# Fitting a helical minibinder to a DUF2971 protein

How does a binder cover hydrophobic side chains that lie among charged ones? This site, on a DUF2971 domain-containing protein from Bacteroidota, mixes isoleucines and aromatic rings with lysine, arginine and glutamate, spread over helices, strands and loops.

Target: MQPRIKKLNRFTSLPVLIDLLEREKIVLIEPSSWDDKNDTLIIKEYKKKAGFSKLFALCFTPENETIHHWKTFADGISGCCIQFNGIKIIKLFAKTEKIRHGFVKYRKINEVENSDINFKDIPFIKREPYQFENEYRVIWEGNDDLSVFEMAISLEIIDKITFAYQMPEPVFQSVKKMIETRYPKLQGKVNKSTIYENYEWIEKFEKIESTKAQQCI

Starting binder, 89 residues: FLEAFKEYLLSLDDDDLEELLFAAFAIYQAVPKDYRYYLRKLRSSGSGSSSIKKLEKAFKKFDKEIDEILDVFDEVYDEKEEERERRRR

Predicted structure:
């Protein structure tokens, strides 16, 4: 079993990536726009009871890409995955005031009654059907009059950027050239996903000998 | 120290390594937050005495030393991943 936090992935959109690269910041937003109502309603109730007027969040995963990650969390042909060095980005979280961070723990509905769930841990609990996400969550909790919360980053903490398999190859080559030219620290780090068309996979099947078929009736 | 520490971390299984890493993160998070809060309060209430400046310097040195420890964890994670890749070949 490999360590979970060696790499932390953020699936997002090209406009969000450009903002991150230009301003060198990651942006935590209110979870109210998230699709999972079980998650957002619990966080909303926690926020009220904890006495915070603002709670902002951002989500990562240490998991390698899957088709589900791309379809669920990325923006189609404009989708991208930003892979961070997990140790360096969690170090940033650890030194930032009012930030809490950690892996989401997954529970079945009947386990909620029988488990030792601390009130402070509620923002890091999700229903068991989402366990495949293996989410690493970062939250900011406070009463400051903010619409979002921003954390400054160095682009050196980015290990690679991968664009969605749906992005047309000529468009990808243009985007790659623009990013690597404008941001020298990212030189050689911009790729396109091969999850849908992987020639190492295809080549291995091309090498399977037809003589195995001759052993049949 | 750091070389011996690296050797020790390399000998750990992944669960123990991750547990120690999160302990290091917890220490790193607790000390800087408390330090910055209290130094802010002390500065707003008075002039910067030599004792306050010495304390500030000591905490900055602690920050740097924790950074070095976290860099060793990063190296160990990379080396363990490289070893796994070699064994799969």
């Amino acid at each position: 079993m490999q360590p979970r936090i060696k790499k932390l992935n953020r699936f997002t959109s090209l406009p969000v990536l450009i903002d991150l690269l230009e301003r060198e910041k990651i942006v935590l937003i209110e979870p109210s726009s998230w699709d999972d109502k079980n998650d957002t309603l619990i966080i909303k109730e926690y926020k009220k009871k904890a006495g915070f007027s603002k709670l902002f969040a951002l989500c990562f995963t240490p998991e390698n890409e899957t088709i589900h990650h791309w379809k669920t969390f990325a923006d189609g042909i404009s989708g991208c995955c930003i892979q961070f060095n997990g140790i360096k980005i969690i170090k940033l979280f650890a030194k930032t005031e009012k930030i809490r961070h950690g892996f989401v723990k997954y529970r079945k509905i009947n386990e909620v009654e029988n488990s030792d769930i601390n009130f402070k841990d509620i923002p890091f609990i999700k229903r068991e059907p989402y366990q495949f996400e293996n989410e690493y969550r970062v939250i900011w909790e406070g009463n400051d009059d903010l619409s979002v919360f921003e954390m400054a980053i160095s682009l050196e903490i980015i290990d690679k950027i991968t664009f969605a398999y749906q992005m047309p190859e000529p468009v990808f080559q243009s985007v790659k050239k623009m990013i690597e030219t404008r941001y020298p620290k990212l030189q050689g780090k911009v790729n396109k996903s091969t999850i849908y068309e992987n020639y190492e996979w295809i080549e291995k099947f091309e090498k399977i000998e037809s003589t195995k078929a001759q052993q049949c009736i | 120290f750091l070389e011996a520490f690296k050797e020790y971390l390399l000998s750990l299984d992944d669960d123990d390594l991750e547990e120690l890493l999160f302990a290091a993160f917890a220490i790193y998070q607790a000390v800087p937050k408390d330090y910055r809060y209290y130094l802010r309060k002390l500065r707003s209430s008075g002039s910067g005495s030599s004792s306050i400046k010495k304390l500030e310097k000591a905490f900055k040195k602690f920050d740097k030393e924790i950074d070095e420890i976290l860099d060793v964890f990063d190296e160990v994670y990379d080396e363990k991943e490289e070893e796994r890749e070699r064994r799969r070949r």

All structures and outcomes here are computed, and none has been tested experimentally. Each variant makes swaps in the binder and is compared with the current lead, the best design so far. The starting design has no reliably modelled position on the target.

## Asp67Val/Asp74Glu

What happens when one aspartate in helix 3 becomes valine and another lengthens to glutamate?

Prediction: The variant ranks lower. It removes one negative charge and extends another, but neither design docks convincingly, so contacts cannot explain the difference.

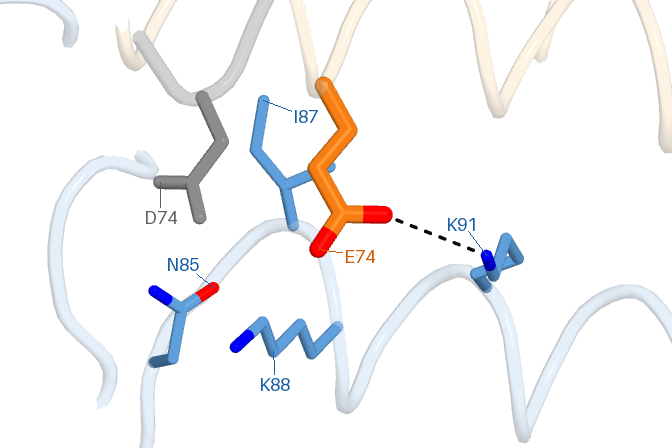
Asp74Glu near target Asn85, Ile87 and Lys91, with the old side chain gray, the new one orange and target residues blue. Dashes in these pictures mark polar contacts in a single prediction; the text goes by what most predictions agree on, which may be fewer bonds.

## Gln29Glu/Leu70Glu

How does the starting binder fare with an added glutamate on each of helices 2 and 3?

Prediction: It comes out behind. Acids replace a neutral amide and a hydrophobic side chain, but the binding position remains uncertain, leaving the cause open.

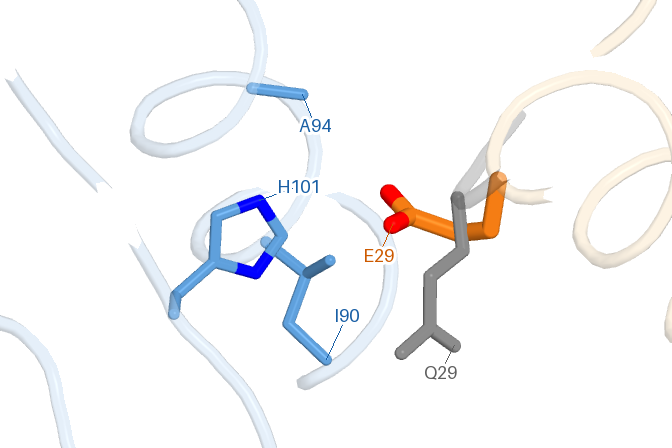
Gln29Glu near target Ile90, Ala94 and His101, with the old binder laid onto the new pose.

## Pro32Phe

What does phenylalanine do in place of a proline in helix 2?

Prediction: The modelled interaction gets much stronger, and this variant becomes the current lead. The binder now docks in a well-defined way, with Phe32 against target Lys95. An aromatic ring suits lysine's hydrocarbon stem, and removing proline may also steady the helix.

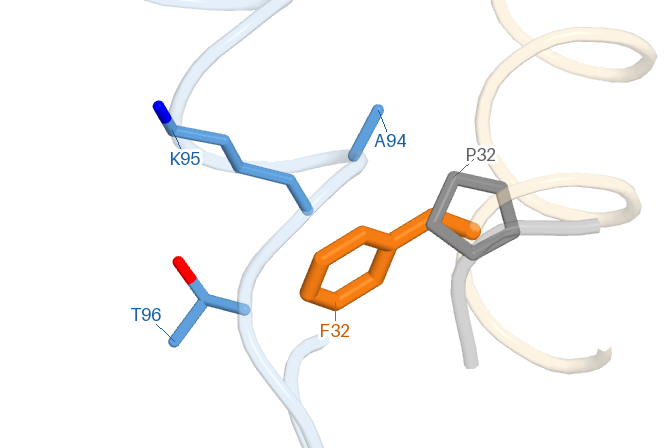
Pro32Phe beside target Ala94, Lys95 and Thr96.

## Phe32Met/Phe73Arg

What if that ring becomes methionine, while a phenylalanine in helix 3 becomes arginine?

Prediction: The variant is predicted to bind far more weakly. In the current lead, Phe32 rests on target Lys95 and Phe73 only grazes target Ile87; after the swaps, no dependable docking remains. Losing the ring at 32 or placing a charge near isoleucine could each be responsible.

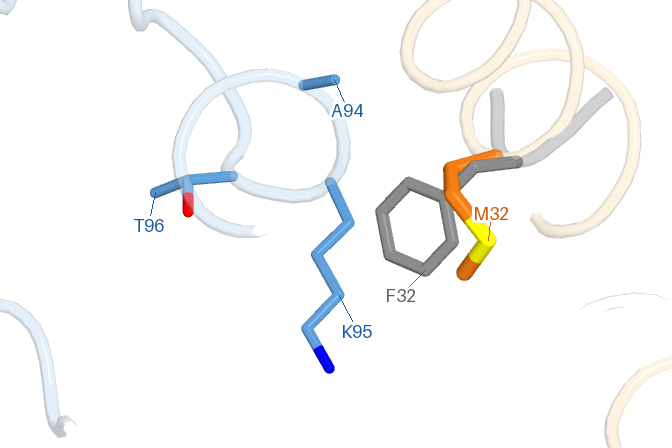
Phe32Met near target Ala94, Lys95 and Thr96, with the variant laid onto the earlier design's pose.

## Phe22Tyr

Does adding a hydroxyl to this helix 2 ring matter?

Prediction: The ranking is essentially unchanged, and Phe22 stays. Phenylalanine nestles against target Ile5, Phe103 and Tyr136, whereas tyrosine keeps Ile5 and Phe103 but loses Tyr136. This hydrophobic patch seems to tolerate the hydroxyl without rewarding it.

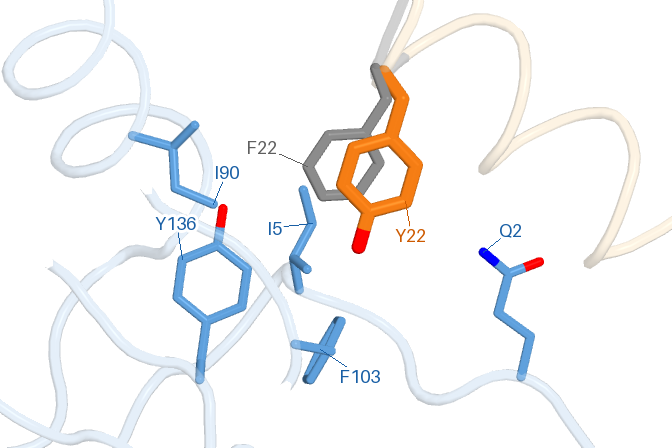
Phe22Tyr among target Ile5, Ile90, Phe103 and Tyr136.

## Asp74Asn/Tyr77Lys

What follows when helix 3 trades an acid for an amide and a tyrosine for lysine?

Prediction: Predicted binding is weaker. Position 74 exchanges its salt bridge with target Lys6 for a hydrogen bond to target Asn85, still touching Ile87. Lys77 keeps tyrosine's contacts with target Lys6 and Ile87 but loses Pro3. A positive charge beside Lys6 may outweigh gains elsewhere, including a hydrogen bond from binder Glu18 to the target's Ile5 backbone.

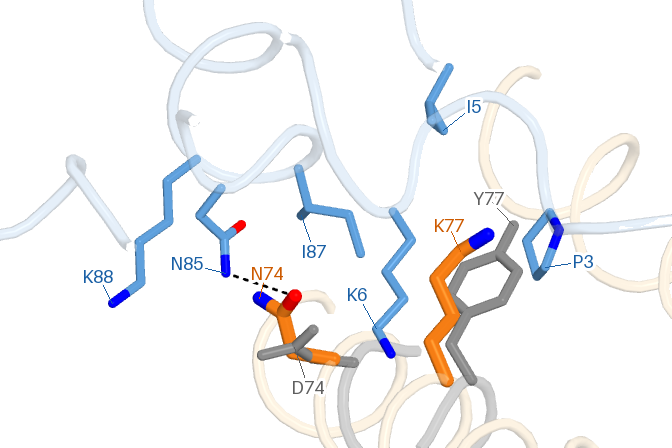
Asp74Asn/Tyr77Lys near target Pro3, Lys6, Asn85 and Ile87.

## Glu19Trp/Asp74Gln

And with glutamine at 74, paired with tryptophan in helix 2?

Prediction: This variant ranks higher and becomes the current lead. Gln74 also gives up the bridge to target Lys6, hydrogen bonds to Asn85 and stays against Ile87. Position 19 has no lasting target contact before or after. Elsewhere, binder Gln29 bonds to the target's Ile99 backbone, while Phe32 reaches target Thr96 and Arg36 meets target Glu97. The improved fit along helix 2 may contribute, though neither swap can be credited alone.

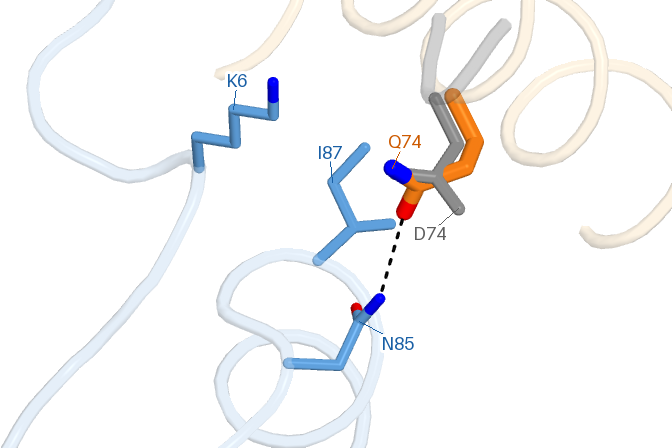
Asp74Gln beside target Lys6, Asn85 and Ile87.

## Gln74Ala/Tyr77His

How do smaller side chains at these helix 3 positions perform?

Prediction: They come out far behind. Gln74 had engaged target Asn85 and Ile87, and Tyr77 had covered target Pro3, Lys6 and Ile87; the variant has no trustworthy placement. Alanine cannot make the side-chain hydrogen bond, and histidine offers less hydrophobic surface, so both may contribute.

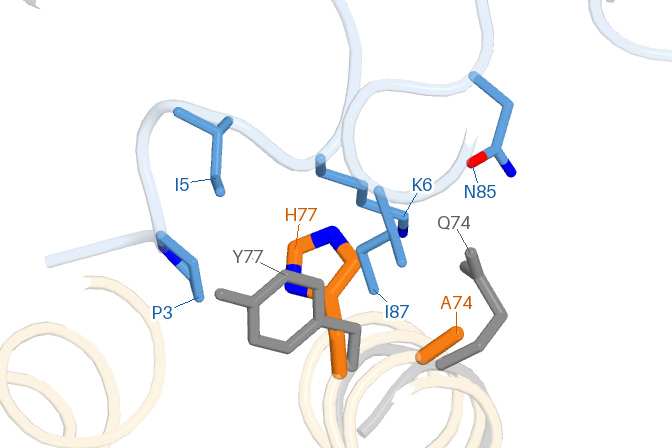
Gln74Ala/Tyr77His near target Pro3, Lys6, Asn85 and Ile87, with the variant laid onto the earlier design's pose.

## Glu81Asp

What is the effect of shortening this acid in helix 3?

Prediction: The modelled interaction stays about level, so Glu81 is retained. Glutamate only brushes target Gln2 and Lys6, while aspartate leans on Lys6 and forms a salt bridge. That brings no clear benefit, perhaps because water competes for the charges.

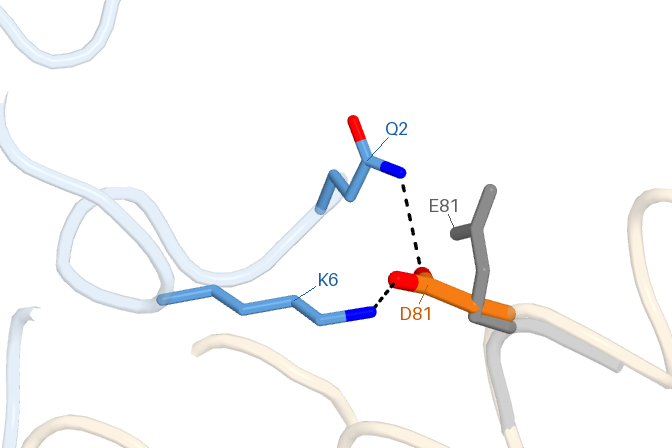
Glu81Asp near target Gln2 and Lys6.

## Glu18Gln/Tyr77Lys

What about neutralizing an acid in helix 2 while putting lysine at 77?

Prediction: The variant ranks much lower. Glu18 had bound target Arg4 through a salt bridge and a backbone hydrogen bond, and Tyr77 had lain across target Pro3, Lys6 and Ile87. Now the docking is uncertain. Lys77 appears in an earlier setback too, making repulsion from target Lys6 plausible but unproven.

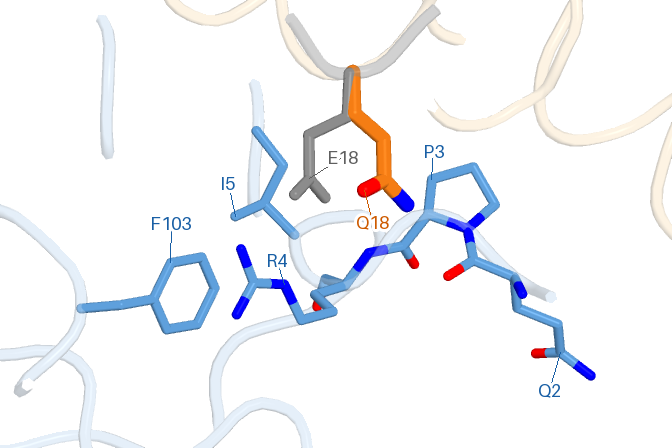
Glu18Gln near target Pro3, Arg4 and Ile5, with the variant laid onto the earlier design's pose.

## Leu70Ile/Tyr77Leu

How does helix 3 fare with branched hydrocarbon side chains at 70 and 77?

Prediction: The modelled interaction gets weaker. Ile70 touches target Ile87 and Lys91 as leucine did, and Leu77 keeps tyrosine's target partners, Pro3, Lys6 and Ile87. Binder Leu17 gains target Pro3, while Phe32 loses target Thr96. Such similar contacts do not explain the drop.

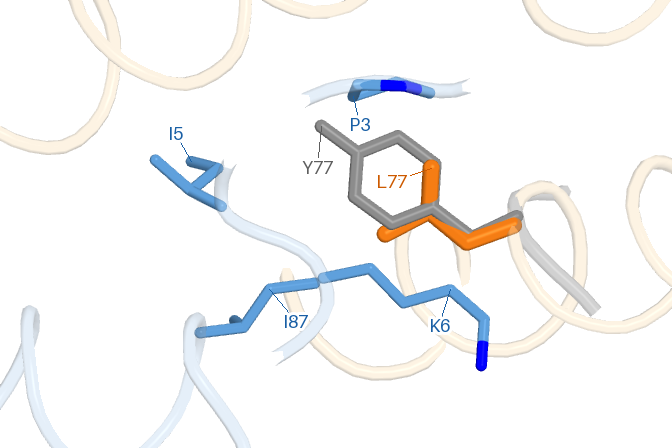
Tyr77Leu among target Pro3, Ile5, Lys6 and Ile87.

## Phe22Tyr/Glu81Asn

What if tyrosine at 22 comes with a neutral amide at 81?

Prediction: The pair is predicted to bind more weakly. Tyr22 holds target Ile5 but loses Phe103 and Tyr136, and Asn81 only skims target Lys6. Binder Glu18 settles against target Arg4, but Gln29 loses its bond to the target's Ile99 backbone. Tyrosine alone made little difference in an earlier lead, so the lost charge or the combination may be the cause.

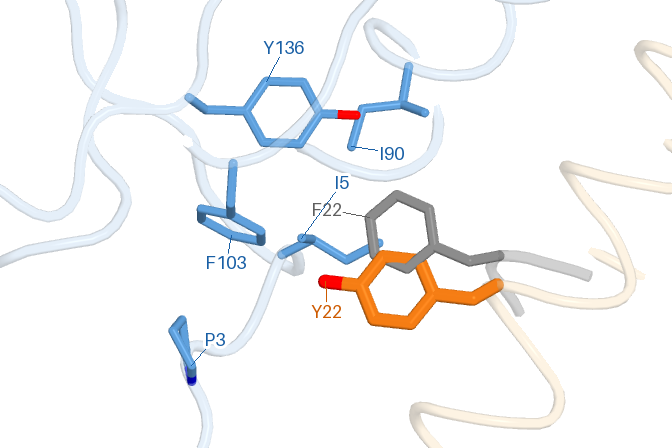
Phe22Tyr near target Ile5, Ile90, Phe103 and Tyr136.

## Glu18Gln/Arg36Met

What happens when helix 2 loses both a negative and a positive charge?

Prediction: The variant comes out ahead and is the new current lead. Gln18 gives up the salt bridge with target Arg4 but rests against it, hydrogen bonding to the backbone of Pro3 and Ile5. An amide can both donate and accept hydrogen bonds, which suits exposed backbone. Met36 touches target Glu97 without arginine's salt bridge.

Meanwhile, binder Glu81 pairs with target Arg4, Tyr77 also meets Arg4, and Asp15 reaches target Met1. These gains may offset the lost bridges. Gln18's showing here casts further suspicion on its earlier partner, Lys77.

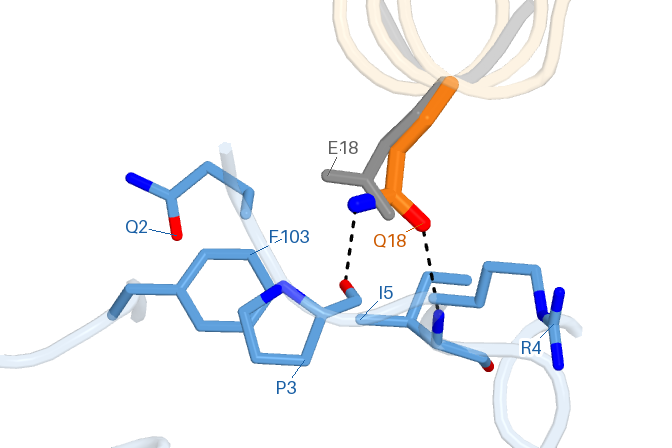
Glu18Gln beside target Pro3, Arg4 and Ile5.

## Asp15Asn/Arg40Pro/Arg84Lys

How do an amide and a proline in helix 2 combine with a lysine in helix 3?

Prediction: Predicted binding is weaker. Asn15 still touches target Met1, but Pro40 loses arginine's salt bridge to target Glu97, and binder Phe32 also slips off Glu97. Lys84 makes no lasting contact, whereas Arg84 pressed against target Arg4 despite their like charges. The lost grip on Glu97 and proline's tendency to disrupt helices are plausible causes.

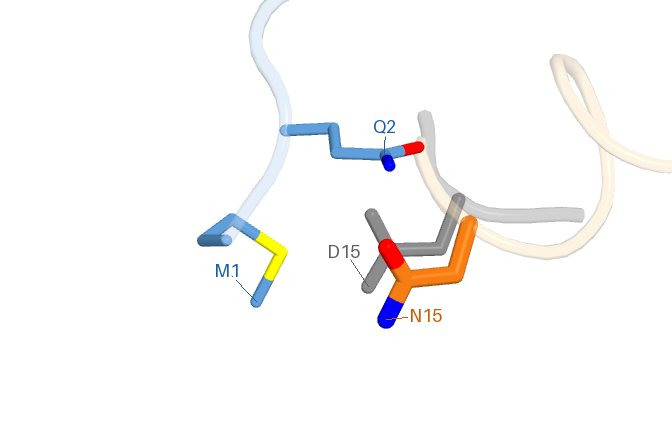
Asp15Asn near target Met1 and Gln2.

## Gln29Asn/Phe59Trp/Tyr77Met

What comes of a shorter amide in helix 2, with tryptophan and methionine in helix 3?

Prediction: This variant is predicted to bind more tightly and becomes the current lead. Asn29 stays against target Ala94, and its hydrogen bond shifts from the Ile99 backbone to that of Ala94. Met77 keeps target Lys6 and Ile87 while releasing Arg4; its flexible, uncharged chain may fit well between them. Neither ring at 59 steadily touches the target, and no swap's contribution is isolated.

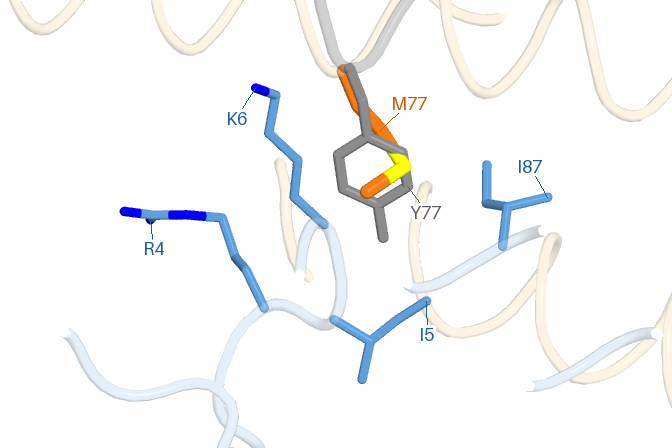
Tyr77Met among target Arg4, Ile5, Lys6 and Ile87.

## What does this target want from a binder?

The best design overall ranks far above the start and has a confidently modelled interface. It carries Glu18Gln/Glu19Trp/Gln29Asn/Pro32Phe/Arg36Met/Phe59Trp/Asp74Gln/Tyr77Met.

Final binder: FLEAFKEYLLSLDDDDLQWLLFAAFAIYNAVFKDYMYYLRKLRSSGSGSSSIKKLEKAWKKFDKEIDEILDVFQEVMDEKEEERERRRR

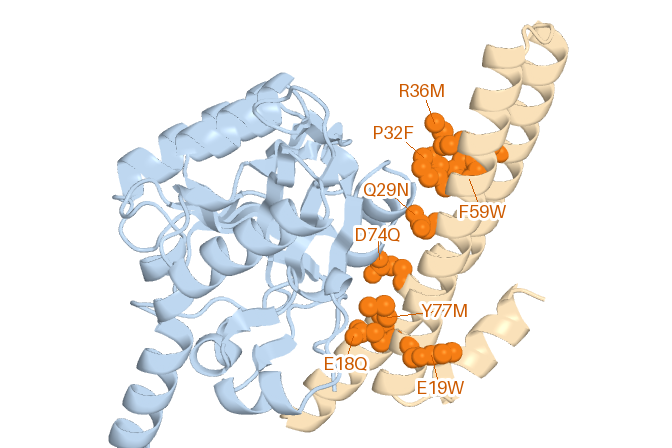
The final complex, with the target pale blue, the binder pale orange and side chains that differ from the start as orange spheres.

The predictions favor a hydrophobic center: binder Leu21, Phe22, Phe25, Leu70 and Met77 together cover target Ile5, Ile87, Ile90, Phe103 and Tyr136. Rings at binder positions 28 and 32 lie along the target's Lys91-to-Glu97 stretch, and Phe32 is the only swap shown to help on its own.

Around that center, the favored design uses neutral amides: Gln18 and Asn29 for target backbone, and Gln74 for target Asn85. Complementary charges complete the rim. Binder Asp14 and Glu81 pair with target Arg4, Asp78 with Lys6, Asp63 and Asp67 with Lys91, and Arg40 with Glu97.

The predictions argue against proline at 32 and, from combined swaps only, against proline at 40, lysine at 77, or shrinking 74 and 77 together. They favor close packing and well-placed hydrogen bonds over simply adding salt bridges.